Client: The target is a Nitrospinaceae protein containing the N-terminal domain of RecO, a DNA replication and recombination mediator. The binder is an antibody Fv, numbered sequentially along each chain.

Target sequence: MALYKTRAIVLKSINLSESDRLVTFLTENSGKIKCVAKGARKVKNQFWGSLEPMSQVNLIYFGKENQNLYRLNQADIIDSSQLSAKILKKFIKEYIFWS

Starting heavy and light chains: VH: QVQLTESGPGLVAPSQSLSITCTVSGFSLSMKYVHWVRQPPGKGLEWLVVIEGVGERAYNSALKSRLSISKDNSKSQVFLKMNSLQTDDTAMYYCARSFVMDYWGQGTTLTVSS VL: DIELTQSPATLSVTPGDSVSLSCRASQSVDNKLHWYQQKSHESPRLLIKYATMLQSGIPSRFSGSGSGTDFTLSINSVETEDFGMYFCQQSNSNDFTFGGGTKLEIK

Structure prediction before any mutation:
């Protein structure tokens, strides 16, 4: 088990259980990943507002390398100027697909 | 293009209920927060309620007993209901998109008059 | 609940002046403080999100600073289209509270 840090864009957030969410991120370093956000359905949780799709975040997650589903540790809003042009281009492609 | 449009009854008698609708386009209600905010004539902004993409809600604690919010994702509509209206509920009512309110409707006026 | 106090209530300036508008929170809101402009007979418009982040389409003469309880919106060289009301708003609690507003008016 290791902690990973990356910048990311939220692609999708759905309910996983009574209190948790399943969140898909487009990361700068590791492509798309899925995380369980524990307690993220509760009003005023540590991820409050930062998991809305299109949010740009500093992401901390943990698990085993190449794990199918990670646990989200932290997601903090960042300015779009802090993202690389590469991830912004990938996000535009994903956003057009969703539209 | 993102748009939000409020529609409501305009004039309502005291003690009745308000029902107003926010119709949205250019985004999916399943993915974005929608807030209701009101503004009494000549006064500041008062946040009322929010519904998030997957359906969780938060309410202004002082008004919670009188407020309800719901939505129909397939119709792209968000519904506000407020009970037991009084004259001091007279205001412009806005809907706004996202956790940080980045797009606003033009508003709809509610007058509560006897 | 979190109260936001904006000062001054009214600020009278000449176009070209640089100004600062204050917002103080009754308890820490971290960086979850946002600024809106509302011109006469218009809907509010987001200017700054998360204390310092300029919204797309907003002129660079607008900037925000602060964290915790003390926040500032700055306008460098006020233009005639900048006159109107300015509101701060916090999203660190369930109530999404607005401040009372500052009116920016021509001197």
């Amino acid at each position: 088990m290791a902690l990973y840090k990356t910048r990311a864009i939220v692609l999708k957030s759905i309910n996983l259980s009574e209190s948790d969410r399943l969140v898909t991120f487009l990361t700068e370093n590791s492509g798309k990943i899925k995380c369980v956000a524990k307690g993220a359905r509760k009003v005023k949780n540590q991820f409050w507002g930062s998991l809305e799709p299109m949010s740009q975040v500093n992401l901390i997650y943990f698990g085993k390398e190449n794990q199918n589903l990670y646990r989200l540790n932290q997601a903090d809003i960042i300015d779009s100027s802090q993202l690389s042009a590469k991830i912004l281009k990938k996000f535009i492609k994903e956003y057009i697909f969703w539209s | 293009q993102v748009q939000l449009t409020e529609s409501g009854p305009g004039l309502v008698a005291p003690s009745q209920s308000l029902s107003i609708t926010c119709t949205v386009s250019g985004f999916s209600l399943s993915m974005k927060y929608v807030h209701w905010v009101r503004q009494p004539p000549g006064k500041g902004l008062e946040w009322l309620v929010v519904i998030e993409g997957v359906g969780e809600r938060a309410y202004n604690s002082a008004l919670k007993s009188r407020l309800s919010i719901s939505k129909d994702n397939s119709k792209s509509q968000v519904f506000l209901k407020m009970n037991s209206l009084q004259t001091d509920d007279t205001a412009m009512y806005y809907c706004a998109r996202s956790f940080v309110m980045d797009y606003w409707g033009q508003g709809t006026t509610l007058t509560v008059s006897s | 609940d979190i109260e936001l106090t904006q000062s001054p209530a009214t600020l009278s300036v000449t176009p070209g002046d640089s100004v600062s508008l204050s917002c103080r929170a009754s308890q820490s809101v971290d960086n979850k403080l946002h600024w809106y402009q509302q011109k006469s007979h218009e809907s509010p418009r987001l200017l700054i999100k998360y204390a310092t982040m300029l919204q797309s389409g907003i002129p660079s003469r607008f900037s925000g600073s602060g964290s915790g309880t003390d926040f500032t919106l700055s306008i460098n060289s006020v233009e005639t289209e900048d006159f109107g009301m300015y509101f701060c708003q916090q999203s660190n609690s369930n109530d999404f509270t607005f401040g009372g507003g500052t009116k920016l008016e021509i001197k």

What is the site like?

Consultant: It spans strands and loops. The target offers positive charge at Arg21 and Arg41, negative charge at Glu52, an aromatic ring at Trp48 and nonpolar surface at Ile77 and Ile78. Every structure and binding effect I describe is computed, not measured.

Client: Taking the start as the working design, is light Met53 to His favourable or unfavourable for binding?

Consultant: Strongly unfavourable, by prediction. Met53, in CDR-L2, lies against target Ile77, Ile78 and Asp79, whereas the histidine variant cannot be placed reliably on the target. A flexible, nonpolar chain probably suits those isoleucines better than a polar ring.

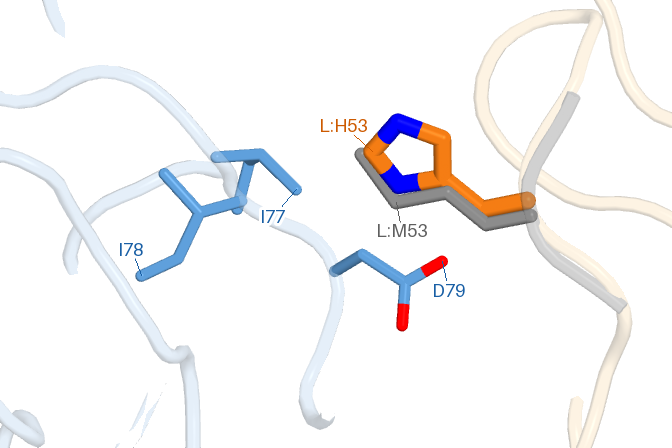
Light Met53 to His near target Ile77, Ile78 and Asp79, with the old side chain gray, the new one orange and target residues blue. Here and below, any dashes link polar atoms that lie close in one sampled model; the text goes by what most predictions agree on, which may be fewer bonds.

Client: Does a variant with heavy Glu52 to Pro and light Ser93 to Tyr bind more or less avidly?

Consultant: Less avidly, the model suggests. Heavy Glu52, in CDR-H2, forms a salt bridge with target Arg21; proline keeps no stable contact, and heavy Glu56 also loses its bridge to target Arg41. In CDR-L3, serine grazes target Trp48, and tyrosine only grazes Trp48 and Lys44. The lost charge pairs are a plausible cause, but the substitutions cannot be judged separately.

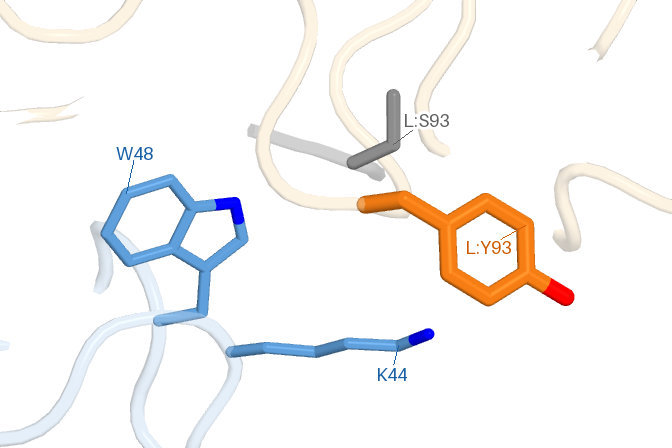
Light Ser93 to Tyr, with target Lys44 and Trp48.

Client: Does the heavy Lys32 to Tyr variant lose affinity?

Consultant: Yes, predicted affinity falls. This CDR-H1 lysine rests on target Glu52 and hydrogen-bonds to the backbone of target Pro53. Tyrosine merely leans on Pro53, and the bridge from heavy Glu56 to target Arg41 gives way to packing. Removing a positive charge beside a glutamate may be the cost.

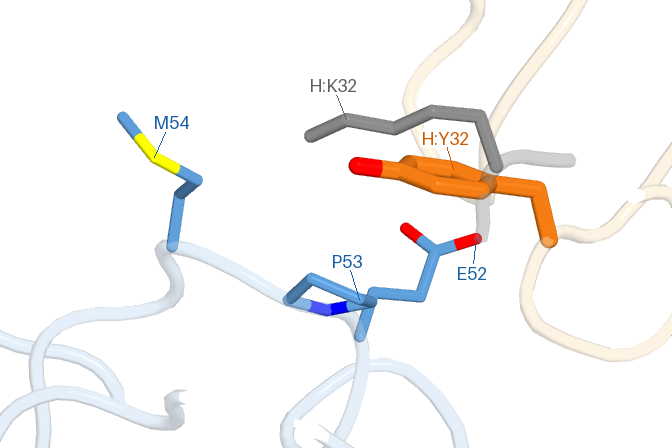
Heavy Lys32 to Tyr, with target Glu52, Pro53 and Met54.

Client: Does light Tyr50 to His strengthen or weaken the complex?

Consultant: It weakens the modelled complex. Either ring in this CDR-L2 position sits against target Ile77, so the contacts leave the loss unexplained. Perhaps the smaller, more polar histidine covers the isoleucine less well.

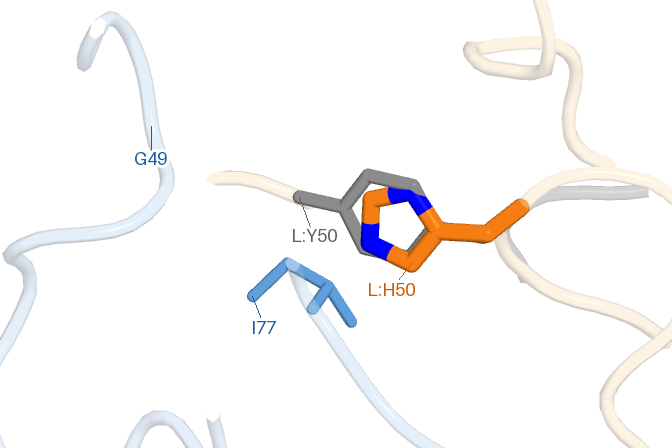
Light Tyr50 to His, with target Gly49 and Ile77.

Client: How does heavy Val54 to Leu affect binding?

Consultant: The prediction is favourable. Valine, in CDR-H2, touches target Asn15, while leucine settles against target Ile14 and Arg21. Its extra reach probably lets it bury more nonpolar surface on these strands. This variant becomes the working design.

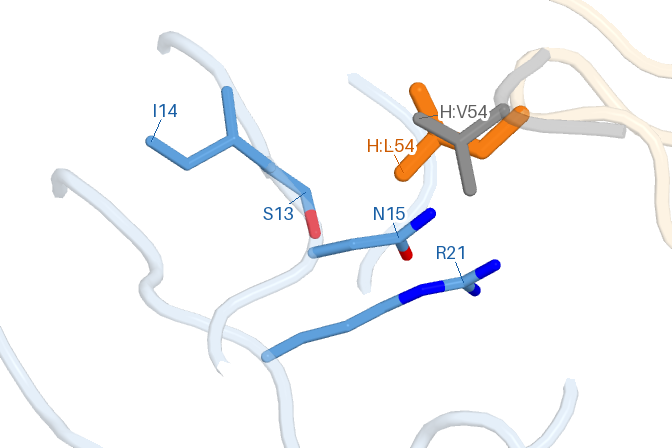
Heavy Val54 to Leu, with target Ser13, Ile14, Asn15 and Arg21.

Client: With light Asn92 to Thr, is binding tighter or looser?

Consultant: It is expected to be about the same. The CDR-L3 asparagine only brushes target Lys44, and threonine has no lasting contact, so little seems to be at stake. The working design keeps Asn92.

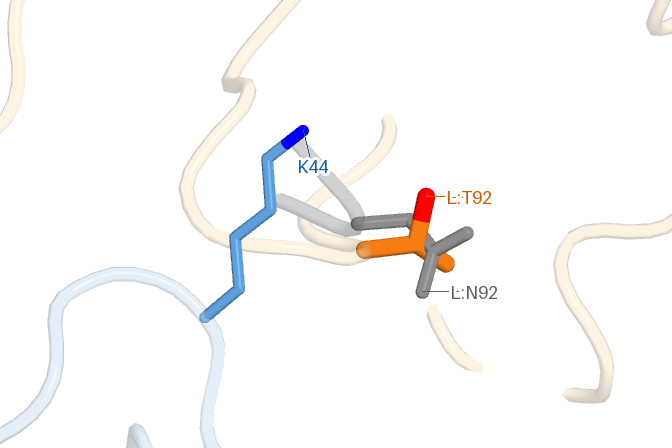
Light Asn92 to Thr, with target Lys44.

Client: Is affinity lost with heavy Lys32 to Arg plus light Phe96 to Ile?

Consultant: No, the variant gains predicted affinity. Arginine keeps the positive charge against target Glu52, though not the hydrogen bond to Pro53. In CDR-L3, isoleucine scarcely reaches target Trp48, where phenylalanine packed, but light Asn94 now lies against that ring and hydrogen-bonds to the backbone of target Val43. The smaller residue may let the loop settle differently, although neither substitution can be credited alone. Both enter the working design.

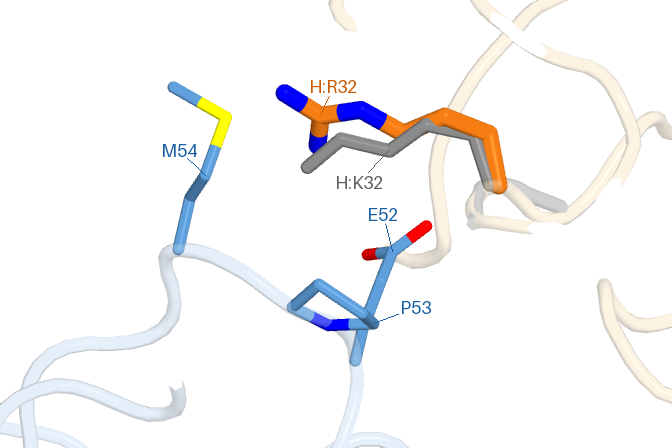
Heavy Lys32 to Arg, with target Glu52, Pro53 and Met54.

Client: Is the complex stronger or weaker with heavy Arg32 to Gln?

Consultant: Weaker, as computed. Glutamine still lies against target Glu52, and heavy Ser98 gains a hydrogen bond to that glutamate, but light Asn94 loses its bond to target Val43 and its contact with Trp48. A long polar chain apparently cannot stand in for a positive one.

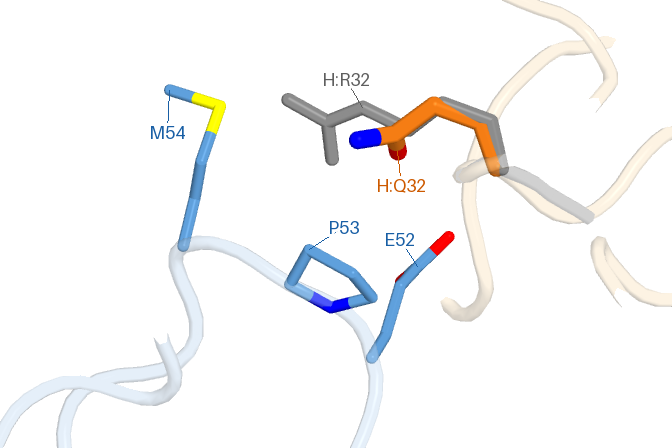
Heavy Arg32 to Gln, with target Glu52, Pro53 and Met54.

Client: Is heavy Glu52 to Arg favourable or unfavourable?

Consultant: It is predicted to be very unfavourable. The salt bridge with target Arg21 is replaced by like charges close together, which presumably repel. The new arginine hydrogen-bonds to the backbone of target Ala40, and heavy Glu56 pairs with Arg21, but heavy Tyr33 comes off target Trp48.

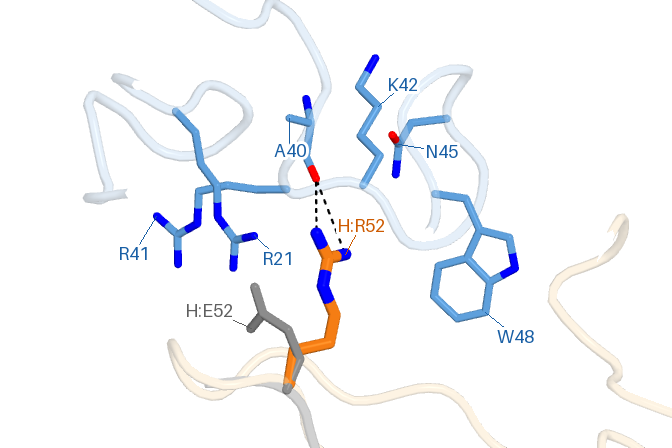
Heavy Glu52 to Arg, with target Arg21, Ala40, Arg41 and Trp48.

Client: Does the heavy Tyr33 to Gln variant bind more or less avidly?

Consultant: Far less avidly, by prediction. In the working design this CDR-H1 tyrosine packs against target Trp48 and Glu52, and its backbone hydrogen-bonds to that glutamate. With glutamine, no dependable binding arrangement emerges. The broad ring probably helps seat the heavy chain.

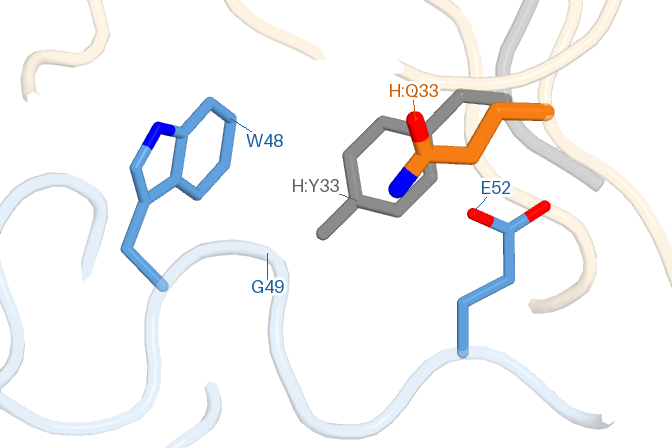
Heavy Tyr33 to Gln, with target Trp48, Gly49 and Glu52.

Client: Does heavy Phe99 to Tyr cost affinity?

Consultant: Yes, the model indicates a loss. Both CDR-H3 residues cover target Trp48 and Gly49 and make a backbone hydrogen bond to target Glu52. Around them, heavy Tyr33 gains a bond to the Gly49 backbone and heavy Glu52 meets Trp48, while light Ser91 loses its backbone bond to Trp48. The added hydroxyl may disturb an already close fit.

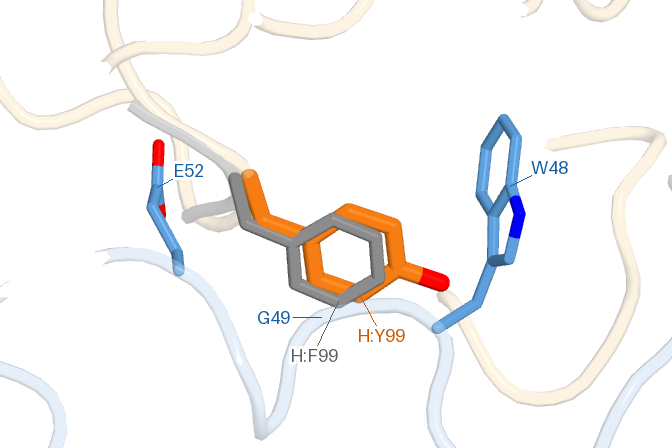
Heavy Phe99 to Tyr, with target Trp48, Gly49 and Glu52.

Client: Does heavy Arg32 to Tyr strengthen or weaken the complex?

Consultant: It is expected to weaken it. Tyrosine rests on target Glu52 as arginine does, and heavy Ser98 gains a hydrogen bond there. The contacts alone don't account for the decline, but again a neutral residue replaces a positive one.

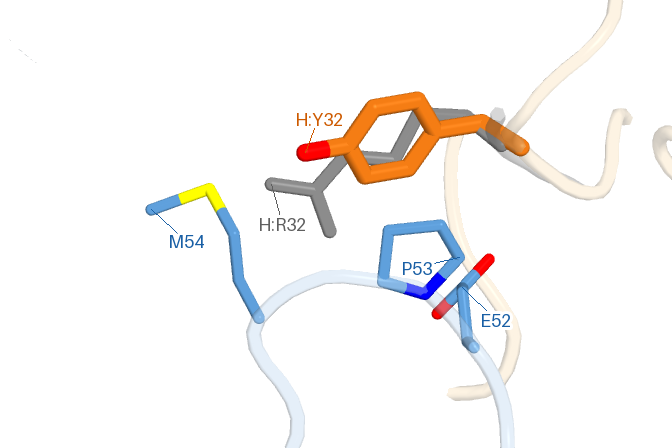
Heavy Arg32 to Tyr, with target Glu52, Pro53 and Met54.

Client: What does heavy Ser98 to Asn do for binding?

Consultant: Its computed effect is unfavourable. Either residue in this CDR-H3 position only skims target Glu52. Heavy Arg32 gains a bond to the target Pro53 backbone and light Ile96 packs against Trp48, but hydrogen bonds vanish from heavy Tyr33 to target Glu52, light Ser91 to Trp48 and light Asn94 to Val43. The larger side chain may push its neighbours out of register.

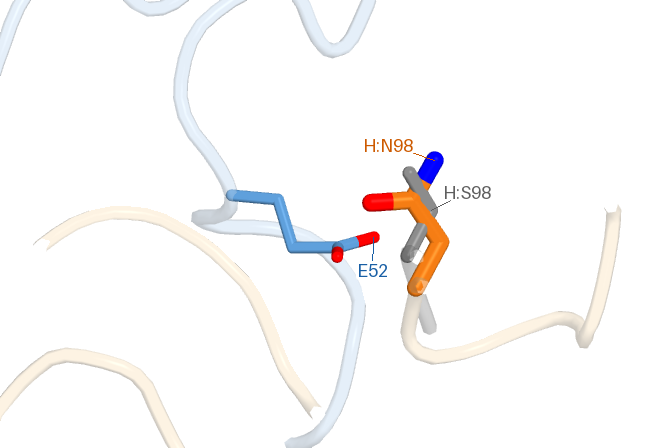
Heavy Ser98 to Asn, with target Glu52.

Client: With heavy Phe99 to Tyr and light Asn94 to Asp together, is binding tighter or looser?

Consultant: Much looser, the prediction says. Tyr99 brings the same shifts as it does alone. Asn94, in CDR-L3, bonds to the target Val43 backbone and packs against Val43 and Trp48, whereas aspartate only rests on target Lys44. Since the pair fares worse than Tyr99 alone, aspartate probably adds to the damage, perhaps because its side chain cannot donate a hydrogen bond.

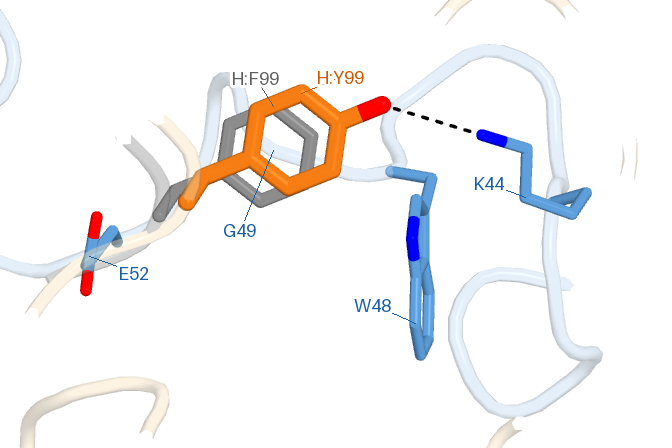
Heavy Phe99 to Tyr, with target Lys44, Trp48, Gly49 and Glu52.

Client: Does the heavy Tyr33 to Leu variant lose affinity?

Consultant: Yes, modelled affinity drops. Leucine keeps the packing and backbone bond at target Glu52 but no longer reaches Trp48, and light Ser91 and Asn94 lose their hydrogen bonds to the target. It fares better than glutamine, suggesting that nonpolar bulk does part of the ring's job.

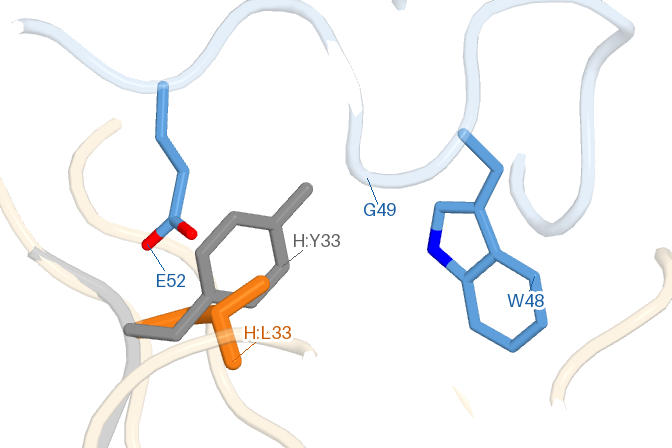
Heavy Tyr33 to Leu, with target Trp48, Gly49 and Glu52.

Client: Is the complex stronger or weaker with heavy Glu56 to Asp?

Consultant: Stronger, by prediction. The CDR-H2 glutamate pairs with target Arg41, while aspartate bridges to both Arg21 and Arg41. The shorter chain seems to hold its charge where both arginines can share it. Light Asn94 also moves its hydrogen bond from the target Val43 backbone to that of Lys44. Asp56 joins the working design.

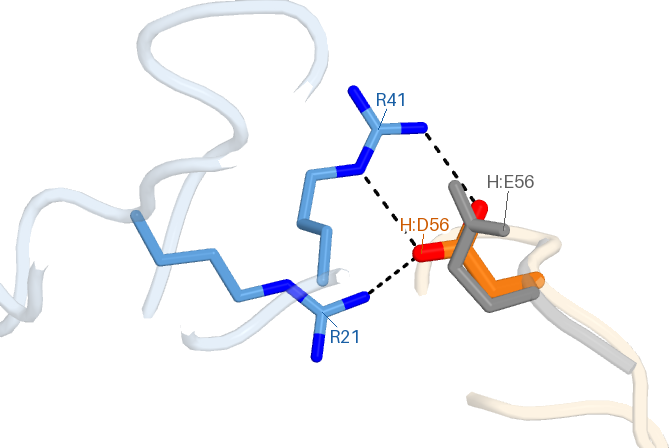
Heavy Glu56 to Asp, with target Arg21 and Arg41.

Client: On this background, is heavy Arg32 to Tyr favourable or unfavourable?

Consultant: Unfavourable in the model. Here arginine only brushes target Glu52, Pro53 and Met54; tyrosine brushes Glu52 and Met54, and heavy Ser98 again bonds to that glutamate. Such faint contacts explain little, though attraction between opposite charges could act without close packing. Arg32 stays.

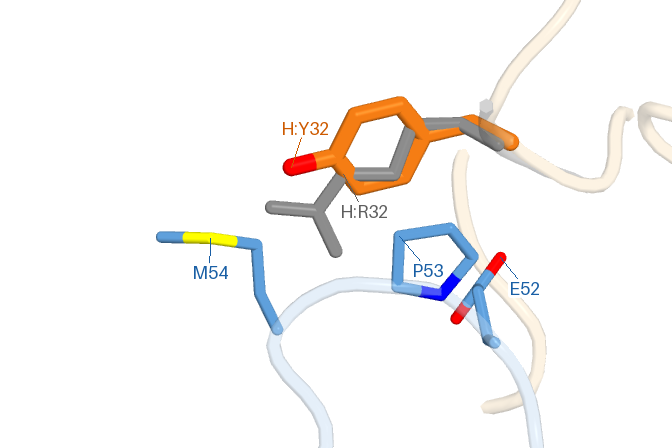
Heavy Arg32 to Tyr, with target Glu52, Pro53 and Met54.

Client: Which design comes out best overall?

Consultant: The one with heavy Lys32 to Arg, Val54 to Leu and Glu56 to Asp, plus light Phe96 to Ile. It is predicted to bind far better than the start, with a confidently modelled interface.

Final sequences: VH: QVQLTESGPGLVAPSQSLSITCTVSGFSLSMRYVHWVRQPPGKGLEWLVVIEGLGDRAYNSALKSRLSISKDNSKSQVFLKMNSLQTDDTAMYYCARSFVMDYWGQGTTLTVSS VL: DIELTQSPATLSVTPGDSVSLSCRASQSVDNKLHWYQQKSHESPRLLIKYATMLQSGIPSRFSGSGSGTDFTLSINSVETEDFGMYFCQQSNSNDITFGGGTKLEIK

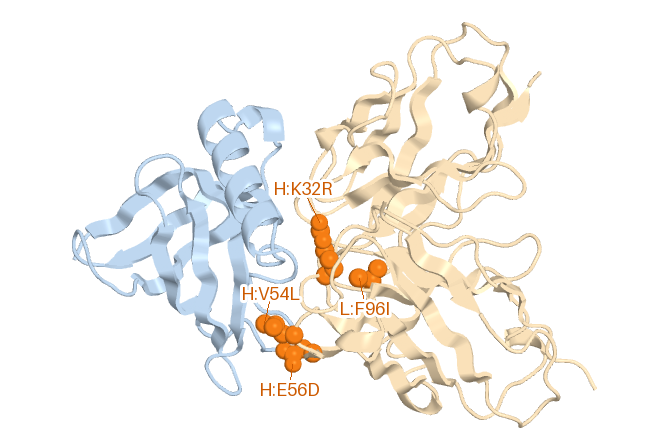
The whole final complex, with the target pale blue, the binder pale orange and side chains that differ from the start as orange spheres.

Client: What does this target want from a binder?

Consultant: The predictions favour acids facing target Arg21 and Arg41, with glutamate at heavy 52 and the shorter aspartate at heavy 56. Beside them, leucine at heavy 54 covers the strand from target Ser13 to Asn15. Around target Trp48 and Glu52, they favour the aromatic rings of heavy Tyr33 and Phe99, a small residue at heavy 98 and a positive one at heavy 32. In the light chain, they favour Tyr50 and Met53 against the patch around target Ile77, and Asn94 bonding to the target backbone. Light Ile96 is supported only together with heavy Arg32.

They argue against positive charge at heavy 52, neutral residues at heavy 32, removing the ring at heavy 33, a hydroxyl on heavy Phe99, histidine at light 50 or 53, and probably aspartate at light 94.